Shaping a nanobody against a fungal glutaredoxin domain

A site that mixes hydrocarbon side chains with charges, polar groups and exposed backbone poses a chemical problem: a binder must cover the greasy parts while replacing the hydrogen bonds that the rest would make with water. Here that site spans helices, a strand and loops of a glutaredoxin domain-containing protein from Chytridiomycota incertae sedis. All structures and binding outcomes below are computed, and none is measured.

Target sequence: MASAEVQKIVKDLINSNKVVVFSKSYCPYCKATKQLLTSLKIQFALLELDQVSNGSSIQDYIEELTGQRTVPNTFINGKSIGGNDKLQALNSSGQLTKLLQD

Starting nanobody: QVQLQESGGGLVQAGGSLRLSCAASERTSSIYSMGWFRQGPGKEREFAAAIILRYGLLYYADSVKGRFTISRDNDKNTVYLQMNSLKPDDTAVYYCAAGENKVSLIETSESNYDYWGQGTQVTVSS

Predicted complex (target, then binder):
């Protein structure tokens, strides 16, 4: 069960930022997600879970919220859209642009 | 413009503790992050610790994890660095930094910080 502090951090992040990426700095799929968003000039908040002191607790809570423990985990408009493969698919179909216009 | 004032540096024996303070000017709403960097003799300046003020997210360099704690006053633009179990390798000039950039939340890079203090010397003797 995630602490009140961890819950507040995650909820504030995903509700205050249109796009949030939960990531680990050494992960190739995380790198691909960041590269895609950067190439599209999309602003996003980035949390590198391997670099923040309560990163494992945050990852646990994100798994509780979404059912996904793996990174990357991208949130758009406060809702998880999943990992790199899902983000790439949304981009290829043109639906990523529509989500960002909401 | 934000001005940063460090205090609390000094001479301390190995194993000892020291608490650094950094006060920012009254432009609280524009500051997103505050942190500490350090530059040892003959070394490049390196990241030590940081806090994202809105979220209370805490970042530490591996070399200081478990020994240093960054914190802030709720009512002031002041951050602290509590340094415990100090080692001679912790000898450095410690710089306070503050950033307004919200885009890259979580970087330990100097490029995320817009304002810098003059530094305070910490010397750890054996």
């Amino acid at each position: 069960m995630a602490s009140a502090e961890v819950q507040k951090i995650v909820k504030d992040l995903i509700n205050s930022n249109k796009v949030v990426v939960f990531s680990k700095s050494y992960c190739p799929y995380c790198k691909a997600t960041k590269q895609l968003l950067t190439s599209l000039k999309i602003q996003f908040a980035l949390l590198e879970l391997d670099q923040v002191s309560n990163g494992s607790s945050i990852q646990d809570y994100i798994e509780e919220l979404t059912g996904q423990r793996t990174v990357p985990n991208t949130f758009i408009n406060g809702k998880s859209i999943g990992g790199n493969d899902k983000l790439q698919a949304l981009n290829s179909s043109g639906q990523l642009t529509k989500l960002l216009q909401d | 413009q934000v001005q940063l004032q460090e205090s609390g540096g000094g001479l301390v024996q190995a194993g000892g503790s020291l608490r650094l303070s950094c006060a920012a000017s009254e432009r609280t709403s524009s500051i997103y992050s505050m942190g500490w960097f350090r530059q040892g003799p003959g070394k490049e300046r390196e990241f030590a610790a940081a806090i994202i003020l809105r979220y209370g997210l805490l970042y530490y360099a591996d070399s200081v994890k478990g020994r240093f704690t960054i914190s802030r006053d709720n009512d002031k633009n002041t951050v602290y660095l509590q340094m415990n179990s100090l080692k001679p390798d912790d000898t450095a000039v410690y710089y306070c930094a503050a950033g307004e950039n919200k885009v890259s939340l979580i970087e330990t890079s100097e490029s995320n910080y817009d304002y810098w203090g003059q530094g305070t010397q910490v010397t750890v003797s054996s």

Numbering runs sequentially along each chain and follows no antibody scheme. Every swap is in the binder, and each design is built on and compared with the incumbent, the best design so far.

Design 1. R54T+L57Y+L58Q alters the CDR2 loop, where R54 hydrogen-bonds to target S16, L57 rests against target I9, L47 and V52, and L58 pairs its backbone with target S53. Predicted affinity decreases, so the starting nanobody remains the incumbent. No reliable pose emerges. Tyrosine may be too bulky for the patch that L57 covers, but the three swaps cannot be separated.

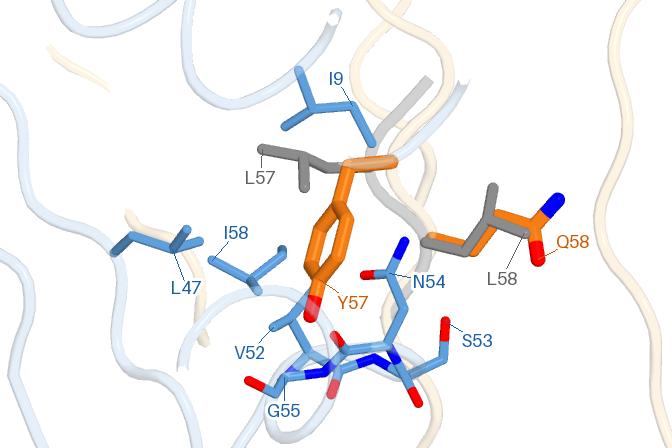
L57Y and L58Q overlaid on the earlier pose near target I9, L47, V52 and S53, with old side chains gray, new ones orange and target residues blue. Each close-up shows one of several predicted models, with close polar atoms joined by dashes; only those that persist from model to model count as bonds in the text.

Design 2. Y55L+L57V+L58I replaces the same two leucines along with Y55, which lies against target D12 and L13 and hydrogen-bonds to target N17. Incorporating these swaps is predicted to reduce affinity, and they are dropped. The binder's placement becomes uncertain. All three replacements are hydrophobic, which suggests that greasiness alone is not enough here.

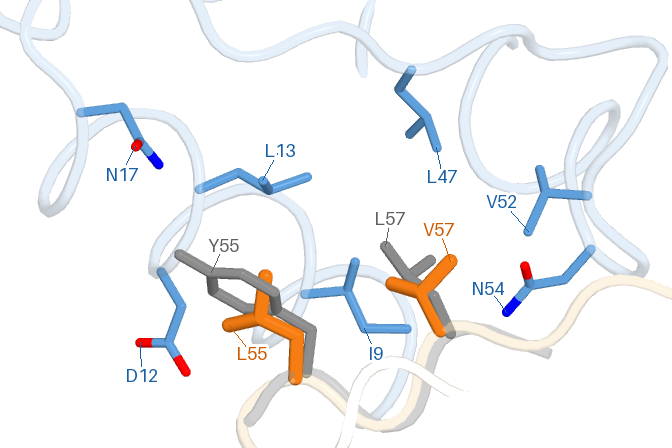
L57V and Y55L overlaid on the earlier pose near target I9, D12, L13, N17 and L47.

Design 3. S104T+I106V changes the CDR3 loop, where S104 has no lasting contact and I106 leans on target L46. Introduced into the binder, the pair improves predicted affinity and gives a new incumbent. V106 touches target L46 and E48, T104 remains unengaged, and Y55 loses its bond to target N17. The smaller valine may sit better against the strand, though neither swap is tested alone.

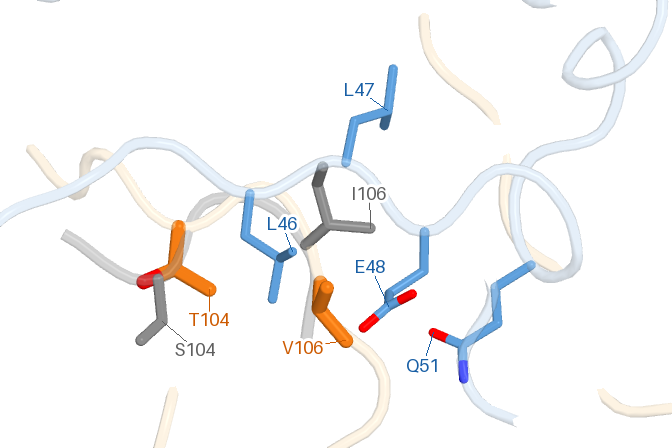
I106V and S104T with target L46, L47, E48 and Q51.

Design 4. E100L+V103Y+T104N+T108I replaces four loosely engaged residues. E100 and T104 have no steady partner, V103 grazes target N17, A45 and L46, and T108 grazes target Q51. The set probably leaves the modelled binder holding more tightly, and it is carried forward. Y103 lies against target Q43 and F44, N104 touches target F44 and hydrogen-bonds to the target backbone at I42 and F44, and I108 meets target Q51. L100 stays free. Elsewhere, Y55 and K102 gain bonds to target S16 and N17 respectively, while L105 leaves target L13. Broader coverage by CDR3 plausibly explains the gain.

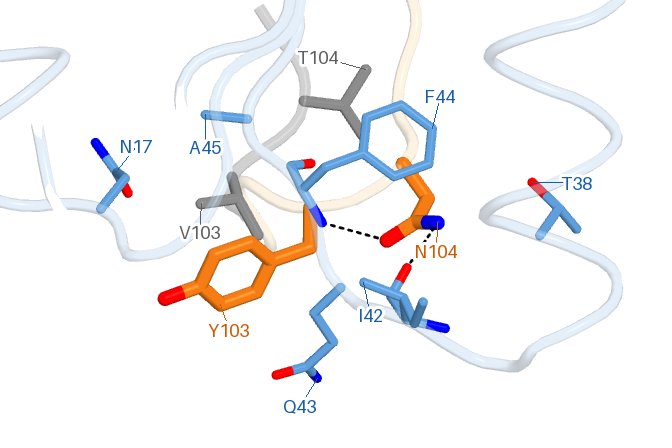
V103Y and T104N near target I42, Q43 and F44, with the old binder overlaid on the new pose.

Design 5. K102S+I108H changes the lysine bonded to target N17 and the isoleucine against target Q51. When the pair is applied, predicted binding weakens sharply, and the incumbent stays. No dependable pose is found. Serine may be too short to reach its partner, or histidine may fit poorly where isoleucine sits.

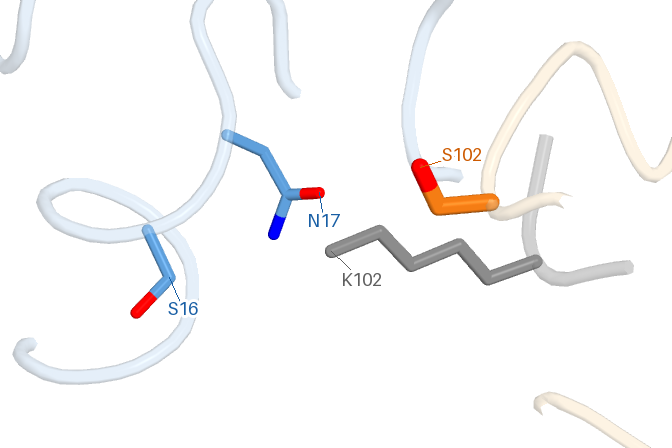
K102S with target S16 and N17.

Design 6. L57T+L58P replaces the leucine covering target I9, L47 and V52 and its neighbor, whose backbone pairs with target S53. This design is expected to weaken the complex greatly and is discarded. Its pose is unresolved, but chemistry suggests two causes: threonine offers less hydrocarbon than leucine, and proline restricts the backbone and lacks an amide hydrogen to donate.

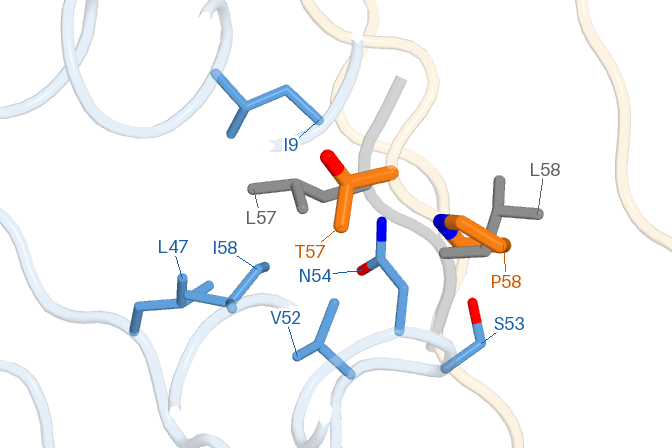
L57T and L58P overlaid on the earlier pose near target I9, L47, V52 and S53.

Design 7. Y59S+I108T shrinks two residues that touch target Q51, with Y59 also covering target V52. Predicted affinity roughly matches that of the incumbent, which is retained. S59 hydrogen-bonds to the backbone of target Q51, a residue that T108 only brushes. R54, Y103 and L105 gain contacts while Y55, L57 and Y60 lose some, so the changes may cancel.

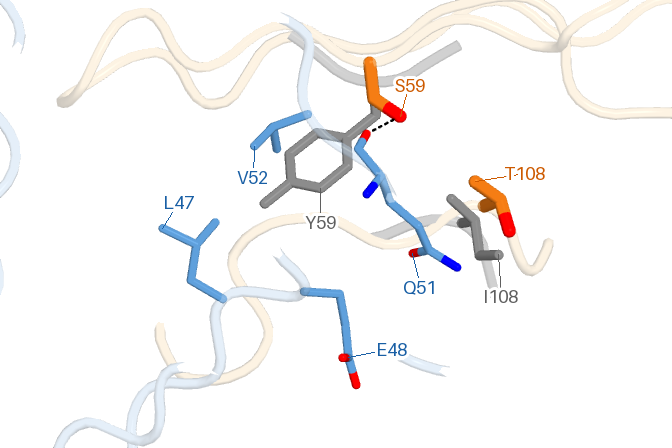
Y59S and I108T with target L47, E48, Q51 and V52.

Design 8. R54H+Y55M replaces an arginine now salt-bridged to target D12, and the tyrosine that covers target D12 and L13 and bonds to target S16. Incorporating both is predicted to cut affinity steeply, so neither is kept. The binder finds no convincing placement. Histidine is shorter than arginine and mostly neutral, and methionine has neither ring nor hydroxyl, so the hold on this helix probably suffers.

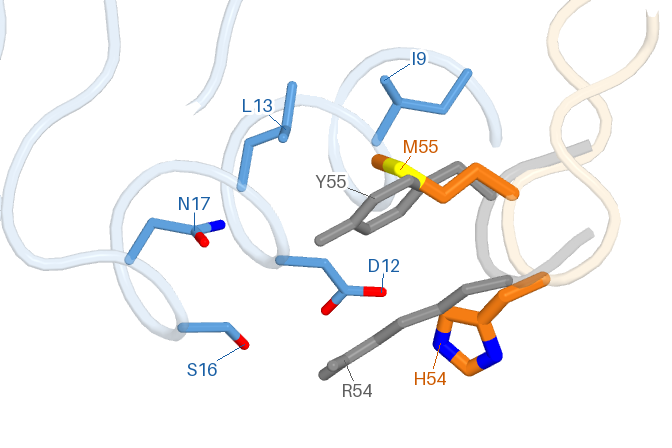
Y55M and R54H with target D12, L13, S16 and N17.

Design 9. R54L+N104M puts hydrophobic side chains in place of the arginine paired with target D12 and the asparagine bonded to the target backbone at I42 and F44. With these introduced, computed affinity is compromised, and the incumbent stands. L54 makes no lasting contact, and M104 rests on target L46. Y103 and L105 gain backbone bonds to target L46, but Y55 and K102 lose their hydrogen bonds. The lost polar contacts seem to outweigh the gains.

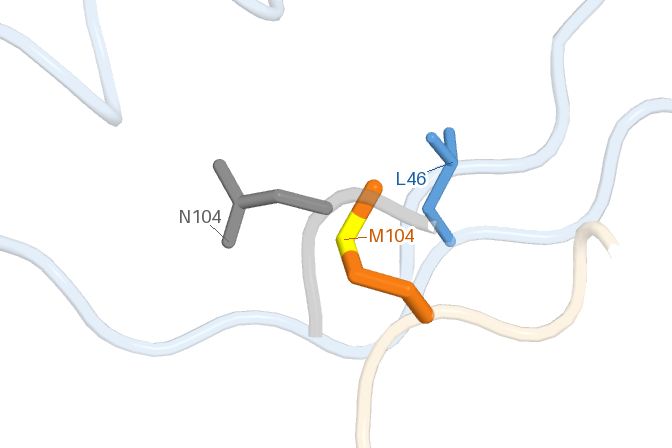
N104M near target L46, with the old binder overlaid on the new pose.

Design 10. L58F+N104D alters two residues that bond to target backbone, L58 at target S53 and N104 at target I42 and F44. The pair probably leaves the modelled binder far less tightly bound, and it is rejected. No trustworthy pose results. Aspartate cannot donate side-chain hydrogen bonds as asparagine does, and phenylalanine may crowd CDR2, so either could contribute.

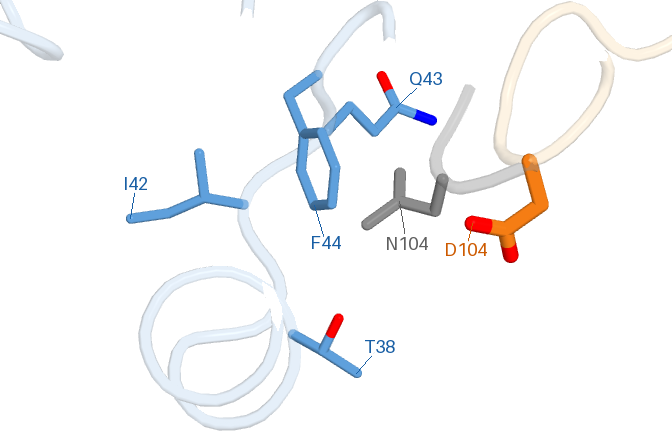
N104D overlaid on the earlier pose near target T38, I42, Q43 and F44.

Design 11. I52S+E107L changes binder I52, which has no steady target contact, and E107, which skims target L46. When these swaps are applied, predicted binding strengthens greatly, making this the incumbent. Neither new residue holds the target. L105 and V106 gain packing against target L47 and L46 respectively, while the R54 salt bridge and the bonds from Y55 to target S16 and K102 to target N17 disappear. The loops may settle differently, but the contacts do not explain so large a gain.

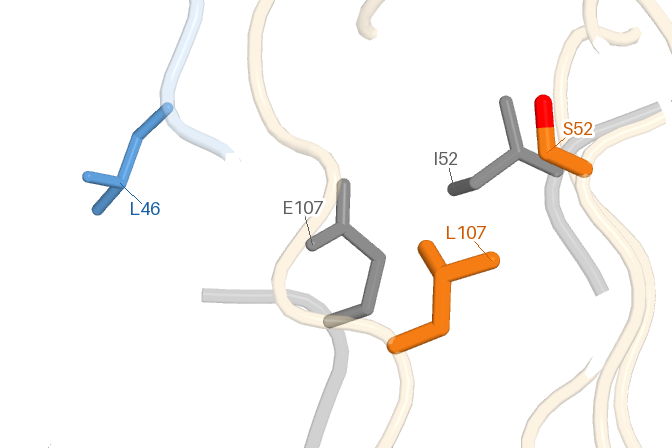
E107L and I52S with target L46.

Design 12. K102P+N112Q swaps two residues with no stable target contact in the incumbent. The pair is expected to leave the complex about as strong as before and is not adopted. Neither replacement engages the target, and the tolerance of proline suggests that K102 is dispensable at this stage.

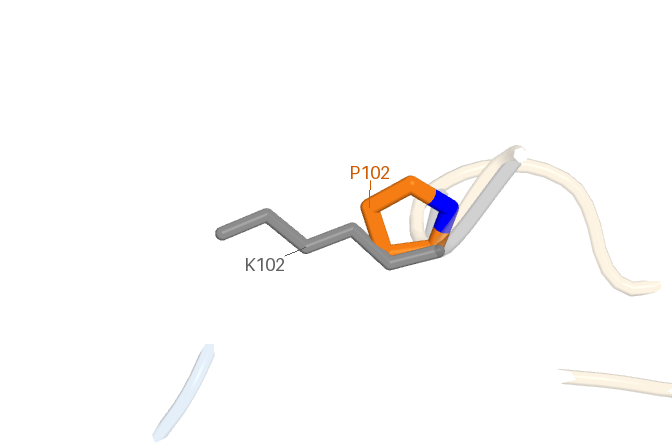
K102P, with no target residue near enough to draw.

Design 13. N101S+S109E changes two more CDR3 residues that lack a steady partner. Predicted affinity is about level with the incumbent, which stays. Both new side chains remain unengaged, which may explain the indifference, although L105 loses its contact with target L47.

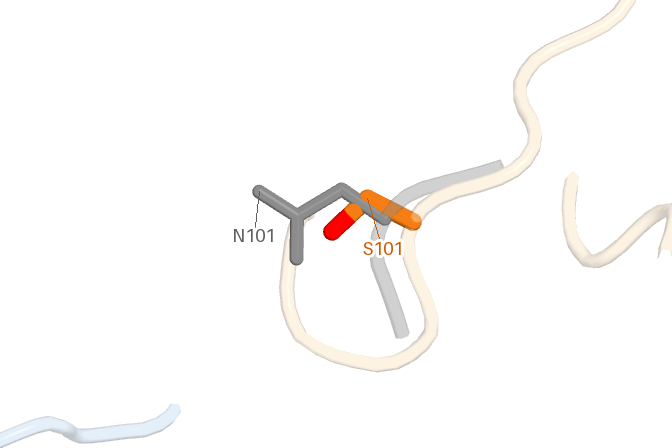
N101S, with no target residue near enough to draw.

Design 14. Y55F+Y59V replaces two tyrosines: Y55 covers target D12 and L13 and now bonds to target N17, while Y59 covers target Q51 and V52. Incorporating the pair is predicted to reduce affinity severely, and it is dropped. The pose becomes uncertain. Since design 7 tolerates serine at position 59, suspicion falls on the lost Y55 hydroxyl, though branched valine could be harmful in its own way.

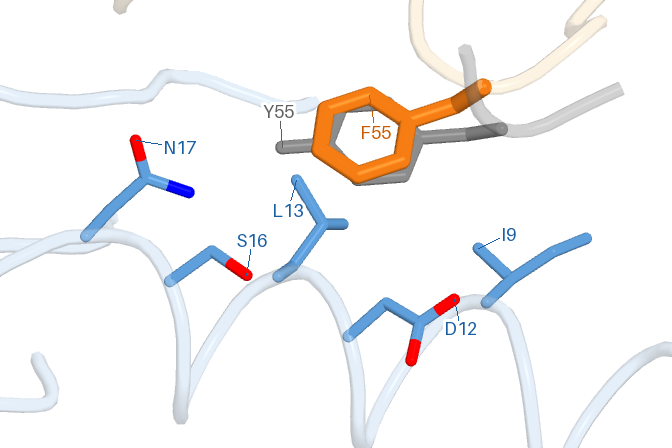
Y55F with target D12, L13, S16 and N17.

Design 15. L58A+Y103V trims L58, whose backbone bonds to target S53, and Y103, which lies against target Q43 and F44 and now pairs its backbone with target L46. Introduced together, the swaps lower computed affinity, and the incumbent holds. A58 keeps the bonds to target S53, whereas V103 touches only target A45. Losing the aromatic ring is the likelier cause, though it is not isolated.

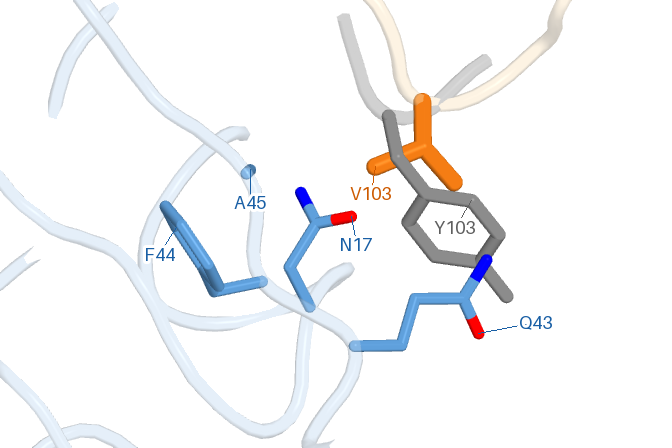
Y103V with target N17, Q43, F44 and A45.

Design 16. N101S+S109E+N112Q combines swaps from designs 12 and 13, all at positions without steady target contact. The trio probably leaves the modelled binder more tightly bound, and it becomes the incumbent. The new residues still make no lasting contact, but R54 regains its salt bridge to target D12 as L105 leaves target L47. An indirect effect is possible, though the contacts do not show why this combination helps.

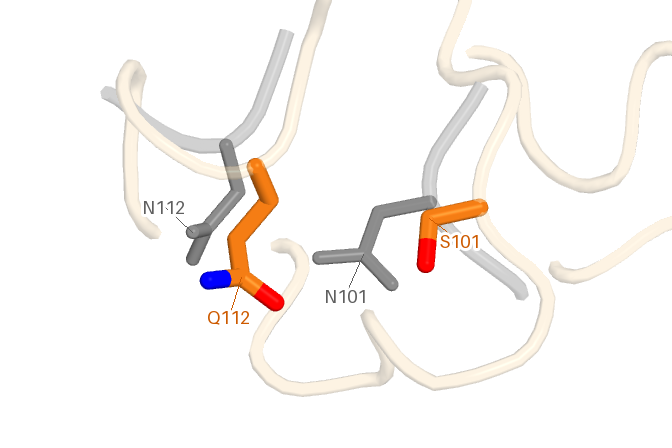
N101S and N112Q, with no target residue near enough to draw.

Design 17. I108T+Q112Y replaces the isoleucine against target Q51 and a glutamine with no steady partner. When the pair is applied, predicted binding weakens greatly, so the incumbent is kept. T108 still touches target Q51 and Y112 stays free, but R54 loses its salt bridge. Design 7 tolerates I108T, which hints at Q112Y or the changed background, and the contacts alone do not account for the size of the drop.

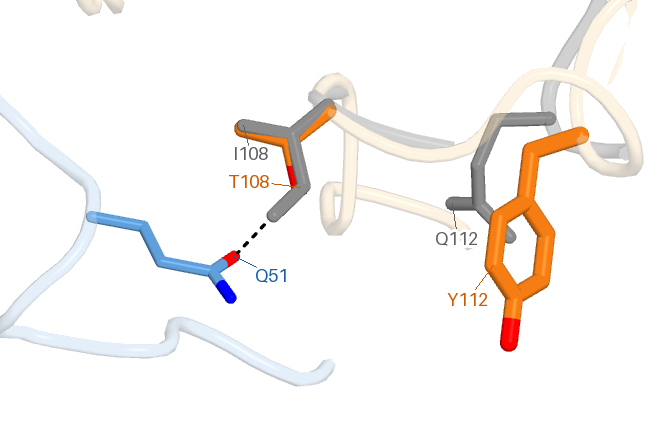
I108T and Q112Y with target Q51.

The best overall is design 16, which has a confidently modelled interface and far better predicted binding than the start. Relative to the starting nanobody, it carries I52S+E100L+N101S+V103Y+S104N+I106V+E107L+T108I+S109E+N112Q.

Final sequence: QVQLQESGGGLVQAGGSLRLSCAASERTSSIYSMGWFRQGPGKEREFAAAISLRYGLLYYADSVKGRFTISRDNDKNTVYLQMNSLKPDDTAVYYCAAGLSKYNLVLIEESQYDYWGQGTQVTVSS

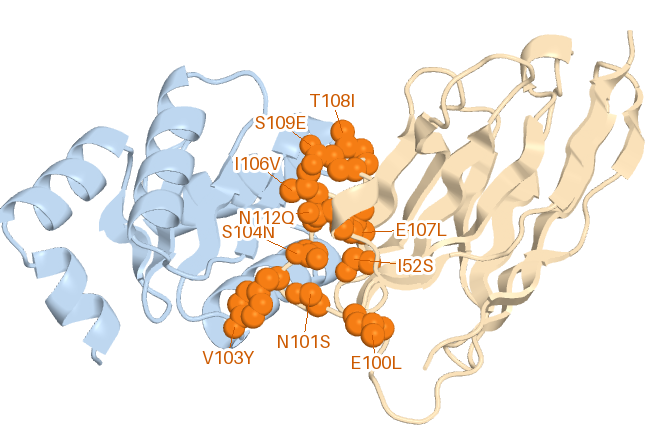
The final complex, with the target pale blue, the binder pale orange and side chains that differ from the start as orange spheres.

Against this target, the predictions favor keeping the original contact residues of CDR2. Positively charged R54 meets target D12 and S16, and Y55 offers a ring to target D12 and L13 and a hydrogen bond to target N17. Aliphatic L57 covers target I9 and L47, and the backbone at position 58 pairs with target S53. Y59 covers target Q51 and V52 but appears more negotiable.

In CDR3, they favor an aromatic residue at 103 beside target Q43, a compact hydrophobic one at 106 against target L46, and isoleucine at 108 against target Q51. Asparagine at 104 and the I52S+E107L pair also accompany predicted gains, although they make no steady contact in the final complex. Because swaps always come in groups, each preference is an inference. The predictions argue against removing the charge at 54, replacing the tyrosine at 55, reshaping the leucines at 57 and 58, especially with proline at 58, and shrinking the side chain at 103.